Target, the Polycomb complex protein BMI-1-A: MSLLKMPLQQLNPHIMCVLCAGYLVDATTIIECLHSFCRSCIVKYLQSSHHCPVCDAEVHKTKPLLHIRPDRPLQDIVNKLVPGLVYDETQSPPGIRRKDRKRRHCSHR

Starting binder, a nanobody: QVQLVESGGGLVQAGGSLKVSCAASGRISRNSVMAWFRQAPGKEREFVSGIIGPSFTRYADSVKGRFTISRDNTKNTVSLQMDSLKPEDTAVYYCAAQTPYGALSRDPEEYDYWGQGTQVTVSS

Predicted structure:
Amino acid sequence: MSLLKMPLQQLNPHIMCVLCAGYLVDATTIIECLHSFCRSCIVKYLQSSHHCPVCDAEVHKTKPLLHIRPDRPLQDIVNKLVPGLVYDETQSPPGIRRKDRKRRHCSHR
Amino acid sequence: QVQLVESGGGLVQAGGSLKVSCAASGRISRNSVMAWFRQAPGKEREFVSGIIGPSFTRYADSVKGRFTISRDNTKNTVSLQMDSLKPEDTAVYYCAAQTPYGALSRDPEEYDYWGQGTQVTVSS
């Protein structure tokens, strides 16, 4: 109830992964620039690039996977703000665009 | 300030292969999202494939395993290699971009720049 006081459109840039265009799953943050992604997305991305997908900062010269960390506080926030995406699709939570429901999750697993 | 031009469309028999390419002019960065959409007559434009960075890719389920997206940043070009083509793949194929940065989205409304499209026709 109270997590709908702010429109999700204002929050989306902070709780979505640019790599999959869905809400964060296993939120993982680059230590150097503090941008966050789904764990499966950033791990896959860093196999072929050593730079942040958002700001292009170098993550690490040779071992970028040692320079990301799980972000449990961020993931907890995401889980609390977006509970309606698991409900009946005929009901949309306030502040969630119809197209945001369609792209809710990273297809990890 | 970015222009996208598709090429390489044509007529091909079912089971055949075709490569479509998209040349971008203007400022394209490694963080830019480049994507292919397609539109068959009477249908909505649908996501086919997208790429961000050198090789982070996504595919629509209907083309996964048959289509390969690739990117050559030195030529500002994204290509879509289409193998095992089916009549259902017949459509106008559009190149789209979000630059200098964006999310790799299946939603066409998230893309700022579009090409004119190139026709791909797959005959039985």
């Amino acid at each position: 109830m109270s997590l709908l006081k702010m429109p999700l459109q204002q929050l989306n840039p902070h709780i979505m992964c640019v790599l999959c265009a869905g809400y964060l799953v296993d939120a993982t943050t680059i230590i150097e620039c503090l941008h966050s992604f789904c764990r499966s997305c950033i791990v896959k991305y860093l196999q072929s690039s050593h730079h942040c997908p958002v700001c292009d900062a170098e993550v690490h010269k040779t071992k970028p996977l040692l320079h990301i960390r799980p972000d449990r506080p961020l993931q907890d926030i995401v889980n609390k703000l977006v509970p309606g995406l698991v409900y009946d699709e005929t009901q949309s939570p306030p502040g969630i665009r119809r197209k945001d429901r369609k792209r809710r999750h990273c297809s990890h697993r | 300030q970015v222009q996208l031009v598709e090429s390489g469309g044509g007529l091909v028999q079912a089971g055949g292969s075709l490569k479509v390419s998209c040349a971008a002019s203007g400022r394209i960065s490694r963080n830019s999202v480049m994507a292919w959409f397609r539109q068959a007559p009477g249908k909505e434009r649908e996501f086919v494939s997208g790429i961000i960075g050198p090789s982070f890719t996504r595919y629509a389920d209907s083309v996964k395993g048959r289509f390969t997206i690739s990117r050559d940043n030195t030529k500002n070009t994204v290509s879509l290699q289409m193998d095992s083509l089916k009549p259902e793949d017949t459509a106008v194929y559009y190149c789209a971009a979000q630059t200098p940065y964006g999310a790799l989205s299946r939603d066409p409304e998230e893309y700022d720049y579009w090409g004119q499209g190139t026709q791909v026709t797959v005959s039985s």

The site combines a target helix bearing Cys41, Lys44, Tyr45 and Ser48 with loops spanning Val18 to Ala21 and Ser49 to Asp56, plus basic residues near the C-terminus. Every structure and every reported effect on binding comes from computation, not experiment.

Numbering runs sequentially along each chain, not by an antibody scheme. Residues belong to the binder unless marked as the target's. Each trial alters the template, the best design so far.

## Trial 1: Positions 30, 53 and 110

What follows from Arg30 to Pro, Gly53 to Leu and Glu110 to Gln? Arg30 and Glu110 form salt bridges with target Asp56 and Arg103 respectively, while Gly53 grazes target Tyr45.

Prediction: The combination is severely damaging, leaving no reliable pose. Lost charge pairing or crowding at position 53 could be responsible.

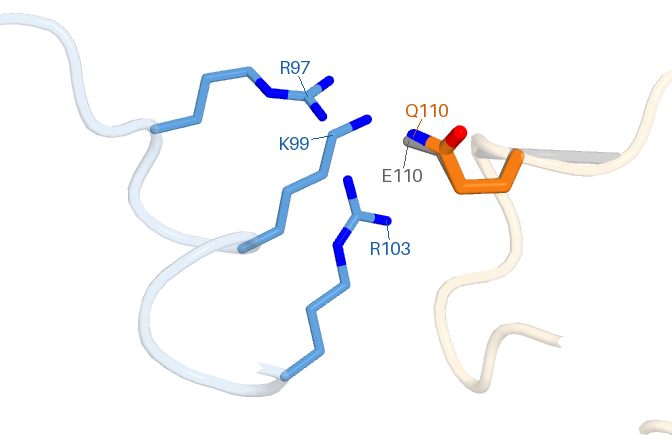
Glu110 to Gln, laid onto the template's pose near target Arg97, Lys99 and Arg103, with the old side chain gray, the new orange and target residues blue. In every panel, a dashed line is a polar contact in that particular model; a bond that most other predictions lack is treated as absent in the text.

## Trial 2: Positions 106 and 110

How do Arg106 to Pro and Glu110 to Thr fare in CDR3? Arg106 has no steady target contact, and Glu110 pairs with target Arg103.

Prediction: This variant scores above the template and replaces it. Neither new residue holds a target contact, so that salt bridge appears dispensable. Proline may stiffen the loop, though neither change is isolated.

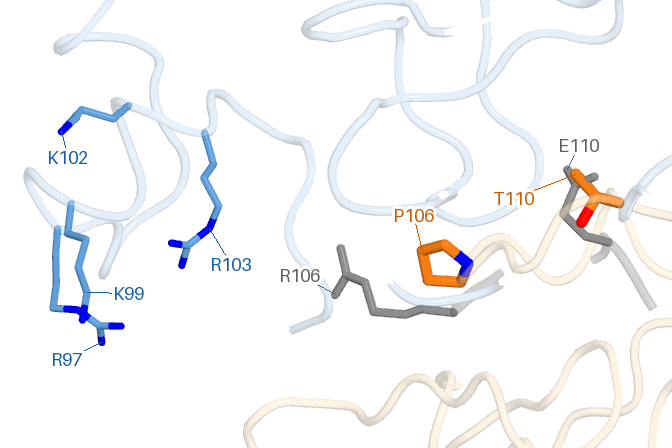
Arg106 to Pro and Glu110 to Thr near target Arg97, Lys99, Lys102 and Arg103.

## Trial 3: Positions 99 and 105

What about Thr99 to Arg with Ser105 to Thr? Thr99 makes no lasting target contact, and Ser105 brushes target Ala21.

Prediction: The result is a poorer predicted binder. Arg99 finds no partner, Thr105 still brushes target Ala21, and Ala103 gains packing there. These contacts do not explain the decline.

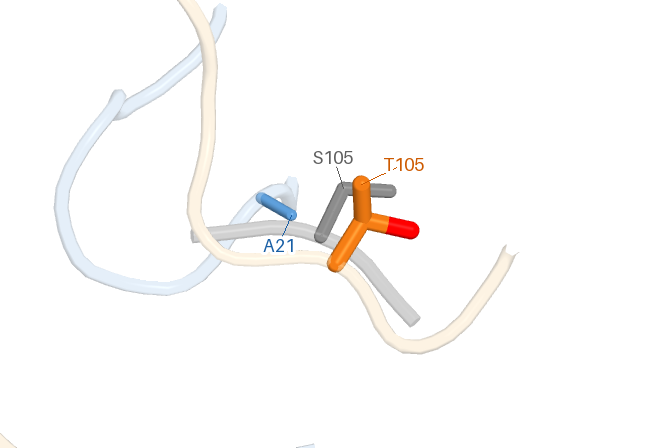
Ser105 to Thr beside target Ala21.

## Trial 4: Position 104

What does Leu104 to Glu do? The leucine's backbone hydrogen-bonds to the backbone of target Val18.

Prediction: Binding is far less likely, by the model, and no dependable pose emerges. Glutamate has the same backbone groups, so the likely cost is a charge beside hydrophobic target Val18 and Leu19.

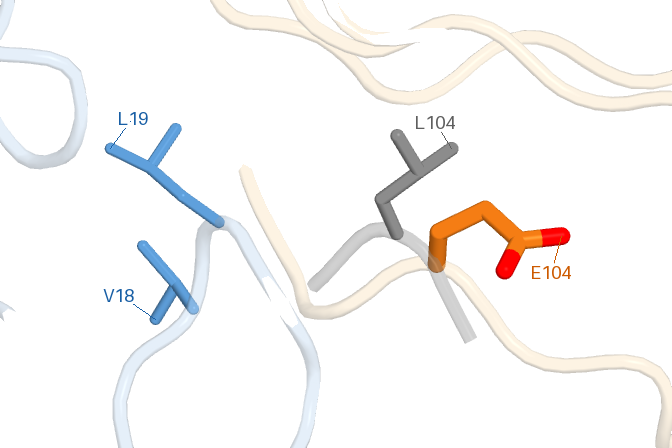
Leu104 to Glu beside target Val18 and Leu19.

## Trial 5: Positions 55 and 105

How does Ser55 to Gly combine with Ser105 to Thr? Ser55 hydrogen-bonds to target Ser48, while Ser105 skims target Ala21.

Prediction: The pair scores far below the template, without a trustworthy pose. Thr105 kept a pose in trial 3, so suspicion falls on glycine, which removes a hydroxyl and may loosen CDR2.

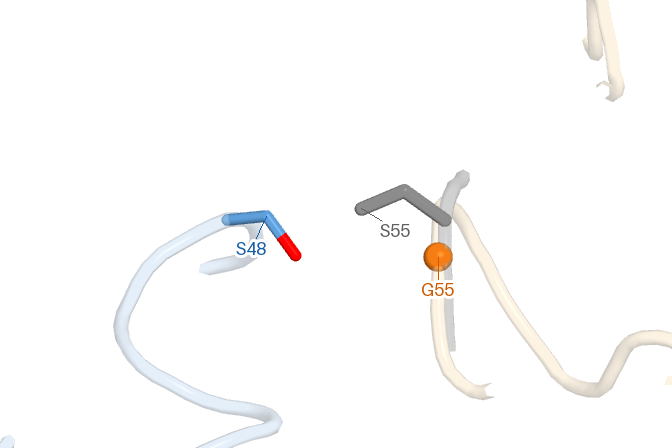
Ser55 to Gly beside target Ser48.

## Trial 6: Positions 30, 54 and 59

What comes of Arg30 to Thr, Pro54 to Gly and Tyr59 to Val? Arg30 lies against target His51 and pairs with target Asp56. Pro54 rests on target Ser48 and Ser49; Tyr59 has no steady target contact.

Prediction: These changes are heavily damaging, and the binder's placement becomes uncertain. Losing both a charge pair and a rigid ring is a plausible cause.

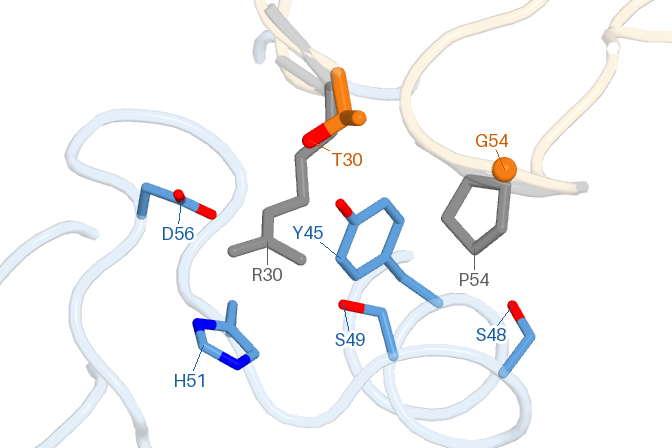
Arg30 to Thr and Pro54 to Gly, laid onto the template's pose near target Ser48, Ser49, His51 and Asp56.

## Trial 7: Position 101

What happens with Tyr101 to Phe, which removes just a hydroxyl? The tyrosine packs against target Val54.

Prediction: The variant scores below the template. Phe101 only grazes target Val54, suggesting that the ring keeps its bulk while fitting less well.

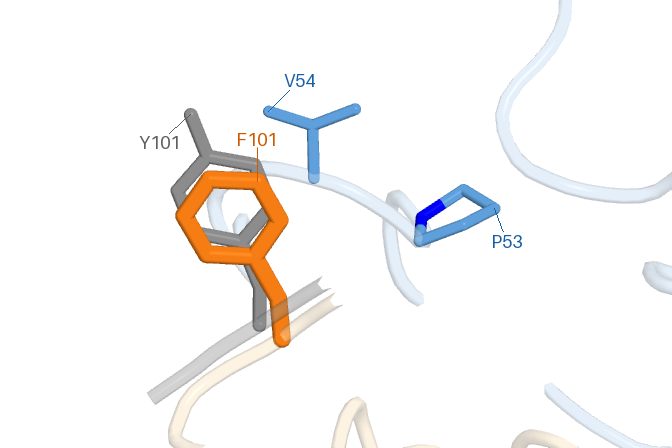
Tyr101 to Phe near target Pro53 and Val54.

## Trial 8: Positions 30 and 102

Where do Arg30 to Ser and Gly102 to Ala lead? Arg30 engages target His51 and Asp56, and Gly102 lightly touches target Val18.

Prediction: This is a much poorer predicted binder, with no settled pose. Serine cannot replace the salt bridge, and the added methyl at 102 may also strain the loop.

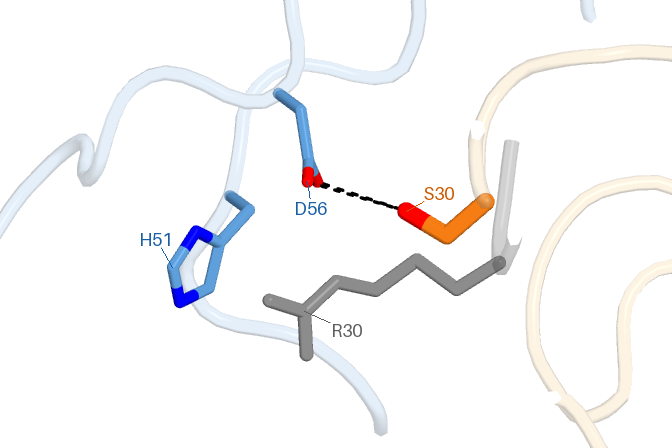
Arg30 to Ser near target His51 and Asp56.

## Trial 9: Positions 33 and 55

What is the effect of Val33 to Pro with Ser55 to Ala? Val33 has no regular target contact; Ser55 hydrogen-bonds to target Ser48.

Prediction: The design falls far below the template and lacks a credible pose. The serine hydroxyl is missing again, although proline could separately distort CDR1.

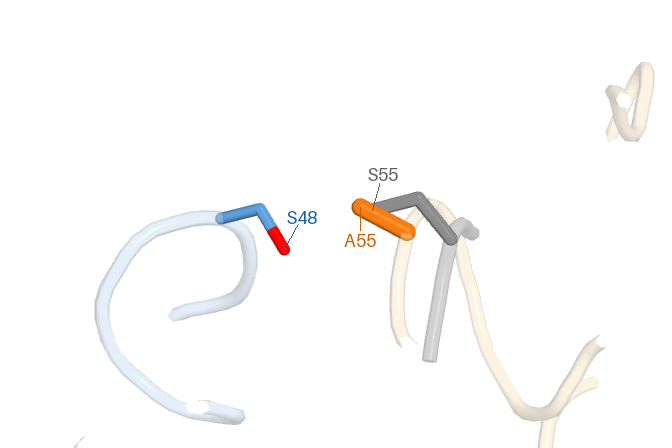
Ser55 to Ala beside target Ser48.

## Trial 10: Positions 31, 53 and 57

How do Asn31 to Val, Gly53 to Phe and Thr57 to Asn work together? Asn31 lies against target Pro53 and Asp56, hydrogen-bonding to the proline's backbone. Gly53 grazes target Tyr45, and Thr57 grazes target His108.

Prediction: By the model, binding is much less likely, with no clear placement. Valine's side chain cannot hydrogen-bond, and phenylalanine may not fit where glycine sat.

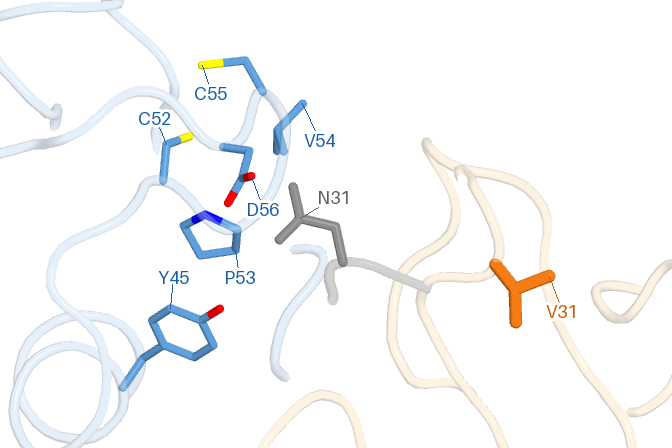
Asn31 to Val, laid onto the template's pose near target Pro53, Val54 and Asp56.

## Trial 11: Positions 31, 56 and 104

What do Asn31 to Leu, Phe56 to Trp and Leu104 to Phe bring? Asn31 bonds to the backbone of target Pro53, and Leu104 to that of target Val18. Phe56 nestles among target Leu19, Cys41, Lys44, Tyr45 and His108.

Prediction: The set is strongly damaging and yields no reliable pose. The lost amide or an oversized tryptophan could explain it, but no single change can be blamed.

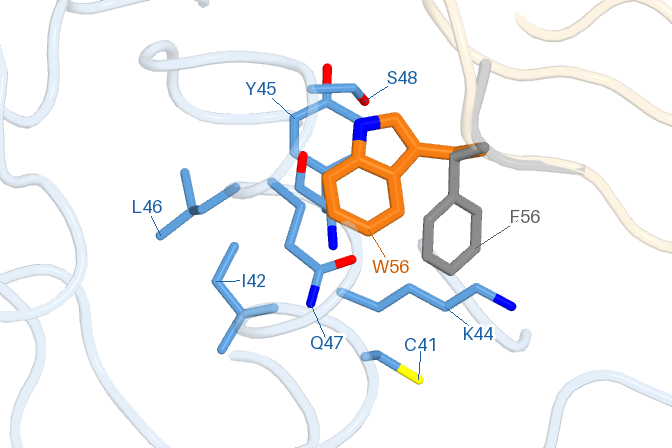
Phe56 to Trp, laid onto the template's pose near target Cys41, Lys44 and Tyr45.

## Trial 12: Position 101

What about Tyr101 to Gly, removing the side chain that rests on target Val54?

Prediction: The change is advantageous and is carried forward. Gly101 merely brushes target Val18, but Asn31 gains a hydrogen bond to the backbone of target Val54, and Ala103 packs against target Ala21. Removing the ring, which phenylalanine retained, may let neighbouring residues settle closer.

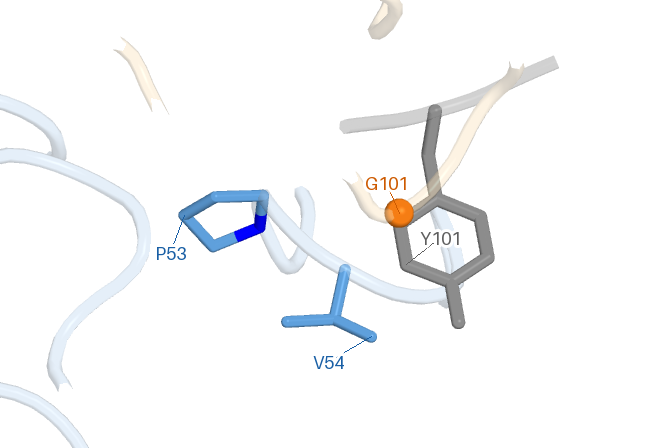
Tyr101 to Gly near target Pro53 and Val54.

## Trial 13: Positions 52 and 58

How does CDR2 respond to Ile52 to Tyr and Arg58 to Ala? Ile52 leans on target Leu19, and Arg58 hydrogen-bonds to the backbone of target Cys20.

Prediction: The variant scores far below the template, its pose unresolved. Tyrosine may crowd the hydrophobic contact, while alanine cannot supply arginine's hydrogen bond.

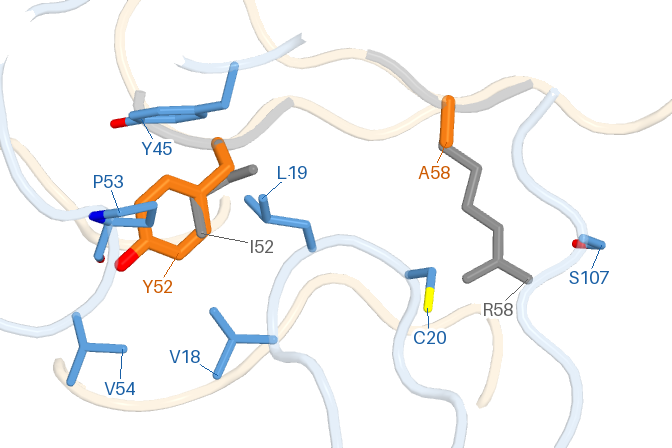
Ile52 to Tyr and Arg58 to Ala, laid onto the template's pose near target Leu19, Cys20 and Tyr45.

## Trial 14: Positions 99, 103 and 104

What follows from Thr99 to Arg, Ala103 to Pro and Leu104 to Phe? Thr99 has no steady target contact, Ala103 sits against target Val18 and Ala21, and Leu104 bonds backbone to backbone with target Val18.

Prediction: This better predicted binder becomes the template. Phe104 keeps the backbone bond and adds packing on target Leu19. Pro103 touches its neighbours only lightly, Arg99 has no partner, and Asn31 loses its bond to target Pro53. The new hydrophobic contact may outweigh those losses, although credit belongs to the set.

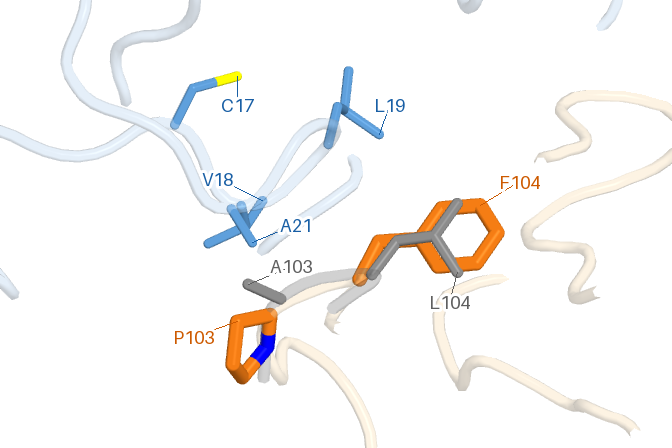
Ala103 to Pro and Leu104 to Phe near target Val18, Leu19 and Ala21.

## Trial 15: Positions 30 and 57

What results from the conservative pair Arg30 to Lys and Thr57 to Ser? Arg30 packs against target His51 and Asp56, forming a salt bridge with the latter; Thr57 skims target Lys44.

Prediction: The pair is very damaging. Lys30 keeps the salt bridge but loses the packing, and Ser57 still skims target Lys44. Ile52 loses its packing on target Tyr45, while Phe56 gains target His108. Arginine's broad, flat tip may matter beyond its charge.

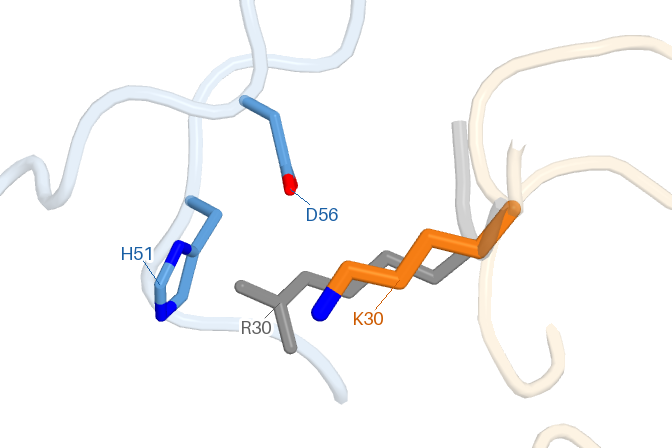
Arg30 to Lys near target His51 and Asp56.

## Trial 16: Position 31

What does Asn31 to Met do? The asparagine lies against target Pro53 and Asp56 and hydrogen-bonds to the backbone of target Val54.

Prediction: Binding becomes far less likely, by the model. Met31 keeps the packing but not the hydrogen bond. Pro103 gains packing on target Ala21, while Arg30 loses it on target Asp56 and Ile52 on target Tyr45. The amide probably helps position the binder.

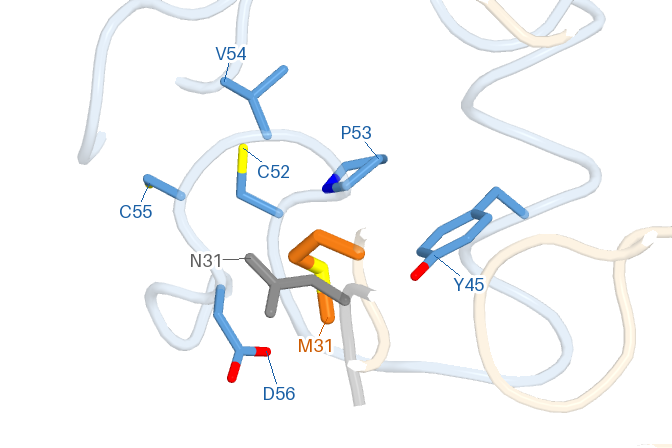
Asn31 to Met near target Pro53, Val54 and Asp56.

## Trial 17: Positions 30 and 56

How do Arg30 to His and Phe56 to Leu fare? Arg30 engages target His51 and Asp56, while Phe56 contacts target Leu19, Cys41, Lys44 and Tyr45.

Prediction: The design scores far below the template, with no convincing pose. Histidine is shorter and mostly neutral, and leucine may underfill the ring's space.

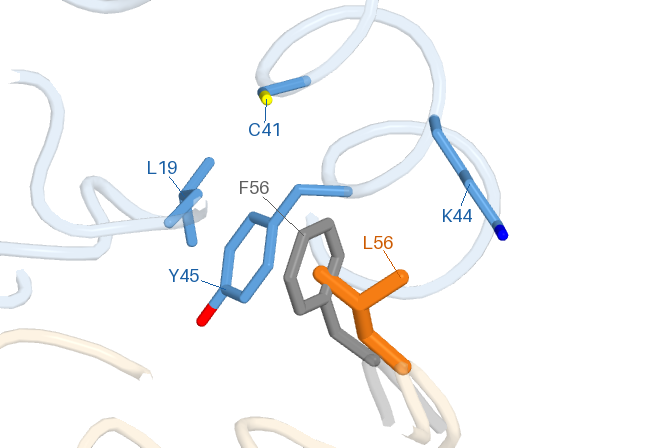
Phe56 to Leu among target Leu19, Cys41, Lys44 and Tyr45.

## What this target wants

The best design comes from trial 14: QVQLVESGGGLVQAGGSLKVSCAASGRISRNSVMAWFRQAPGKEREFVSGIIGPSFTRYADSVKGRFTISRDNTKNTVSLQMDSLKPEDTAVYYCAAQRPGGPFSPDPETYDYWGQGTQVTVSS

It carries Thr99 to Arg, Tyr101 to Gly, Ala103 to Pro, Leu104 to Phe, Arg106 to Pro and Glu110 to Thr, all in CDR3. It is a far better predicted binder than the start, with a confidently modelled interface.

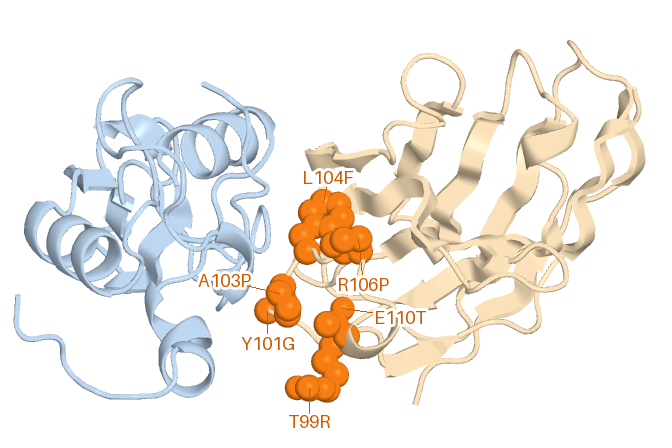
The final complex, with the target pale blue, the binder pale orange and changed side chains as orange spheres.

The predictions favor keeping CDR1's polar anchors: Arg30 against target His51 and Asp56, and the Asn31 amide on the backbone of target Val54. In CDR2, they favor hydrophobic Ile52 and aromatic Phe56 against target Leu19 and Tyr45, Pro54 and the Ser55 hydroxyl at target Ser48, and Arg58 bonding to target Cys20 and His105. Of these anchors, only Asn31 is tested alone.

In CDR3, the predictions favor glycine over a ring at 101, and a hydrophobic residue at 104 whose backbone pairs with target Val18. They argue against a negative charge at 104, nonpolar replacements at 31 and, less certainly, bulk at 53 or any substitute tried for Arg30.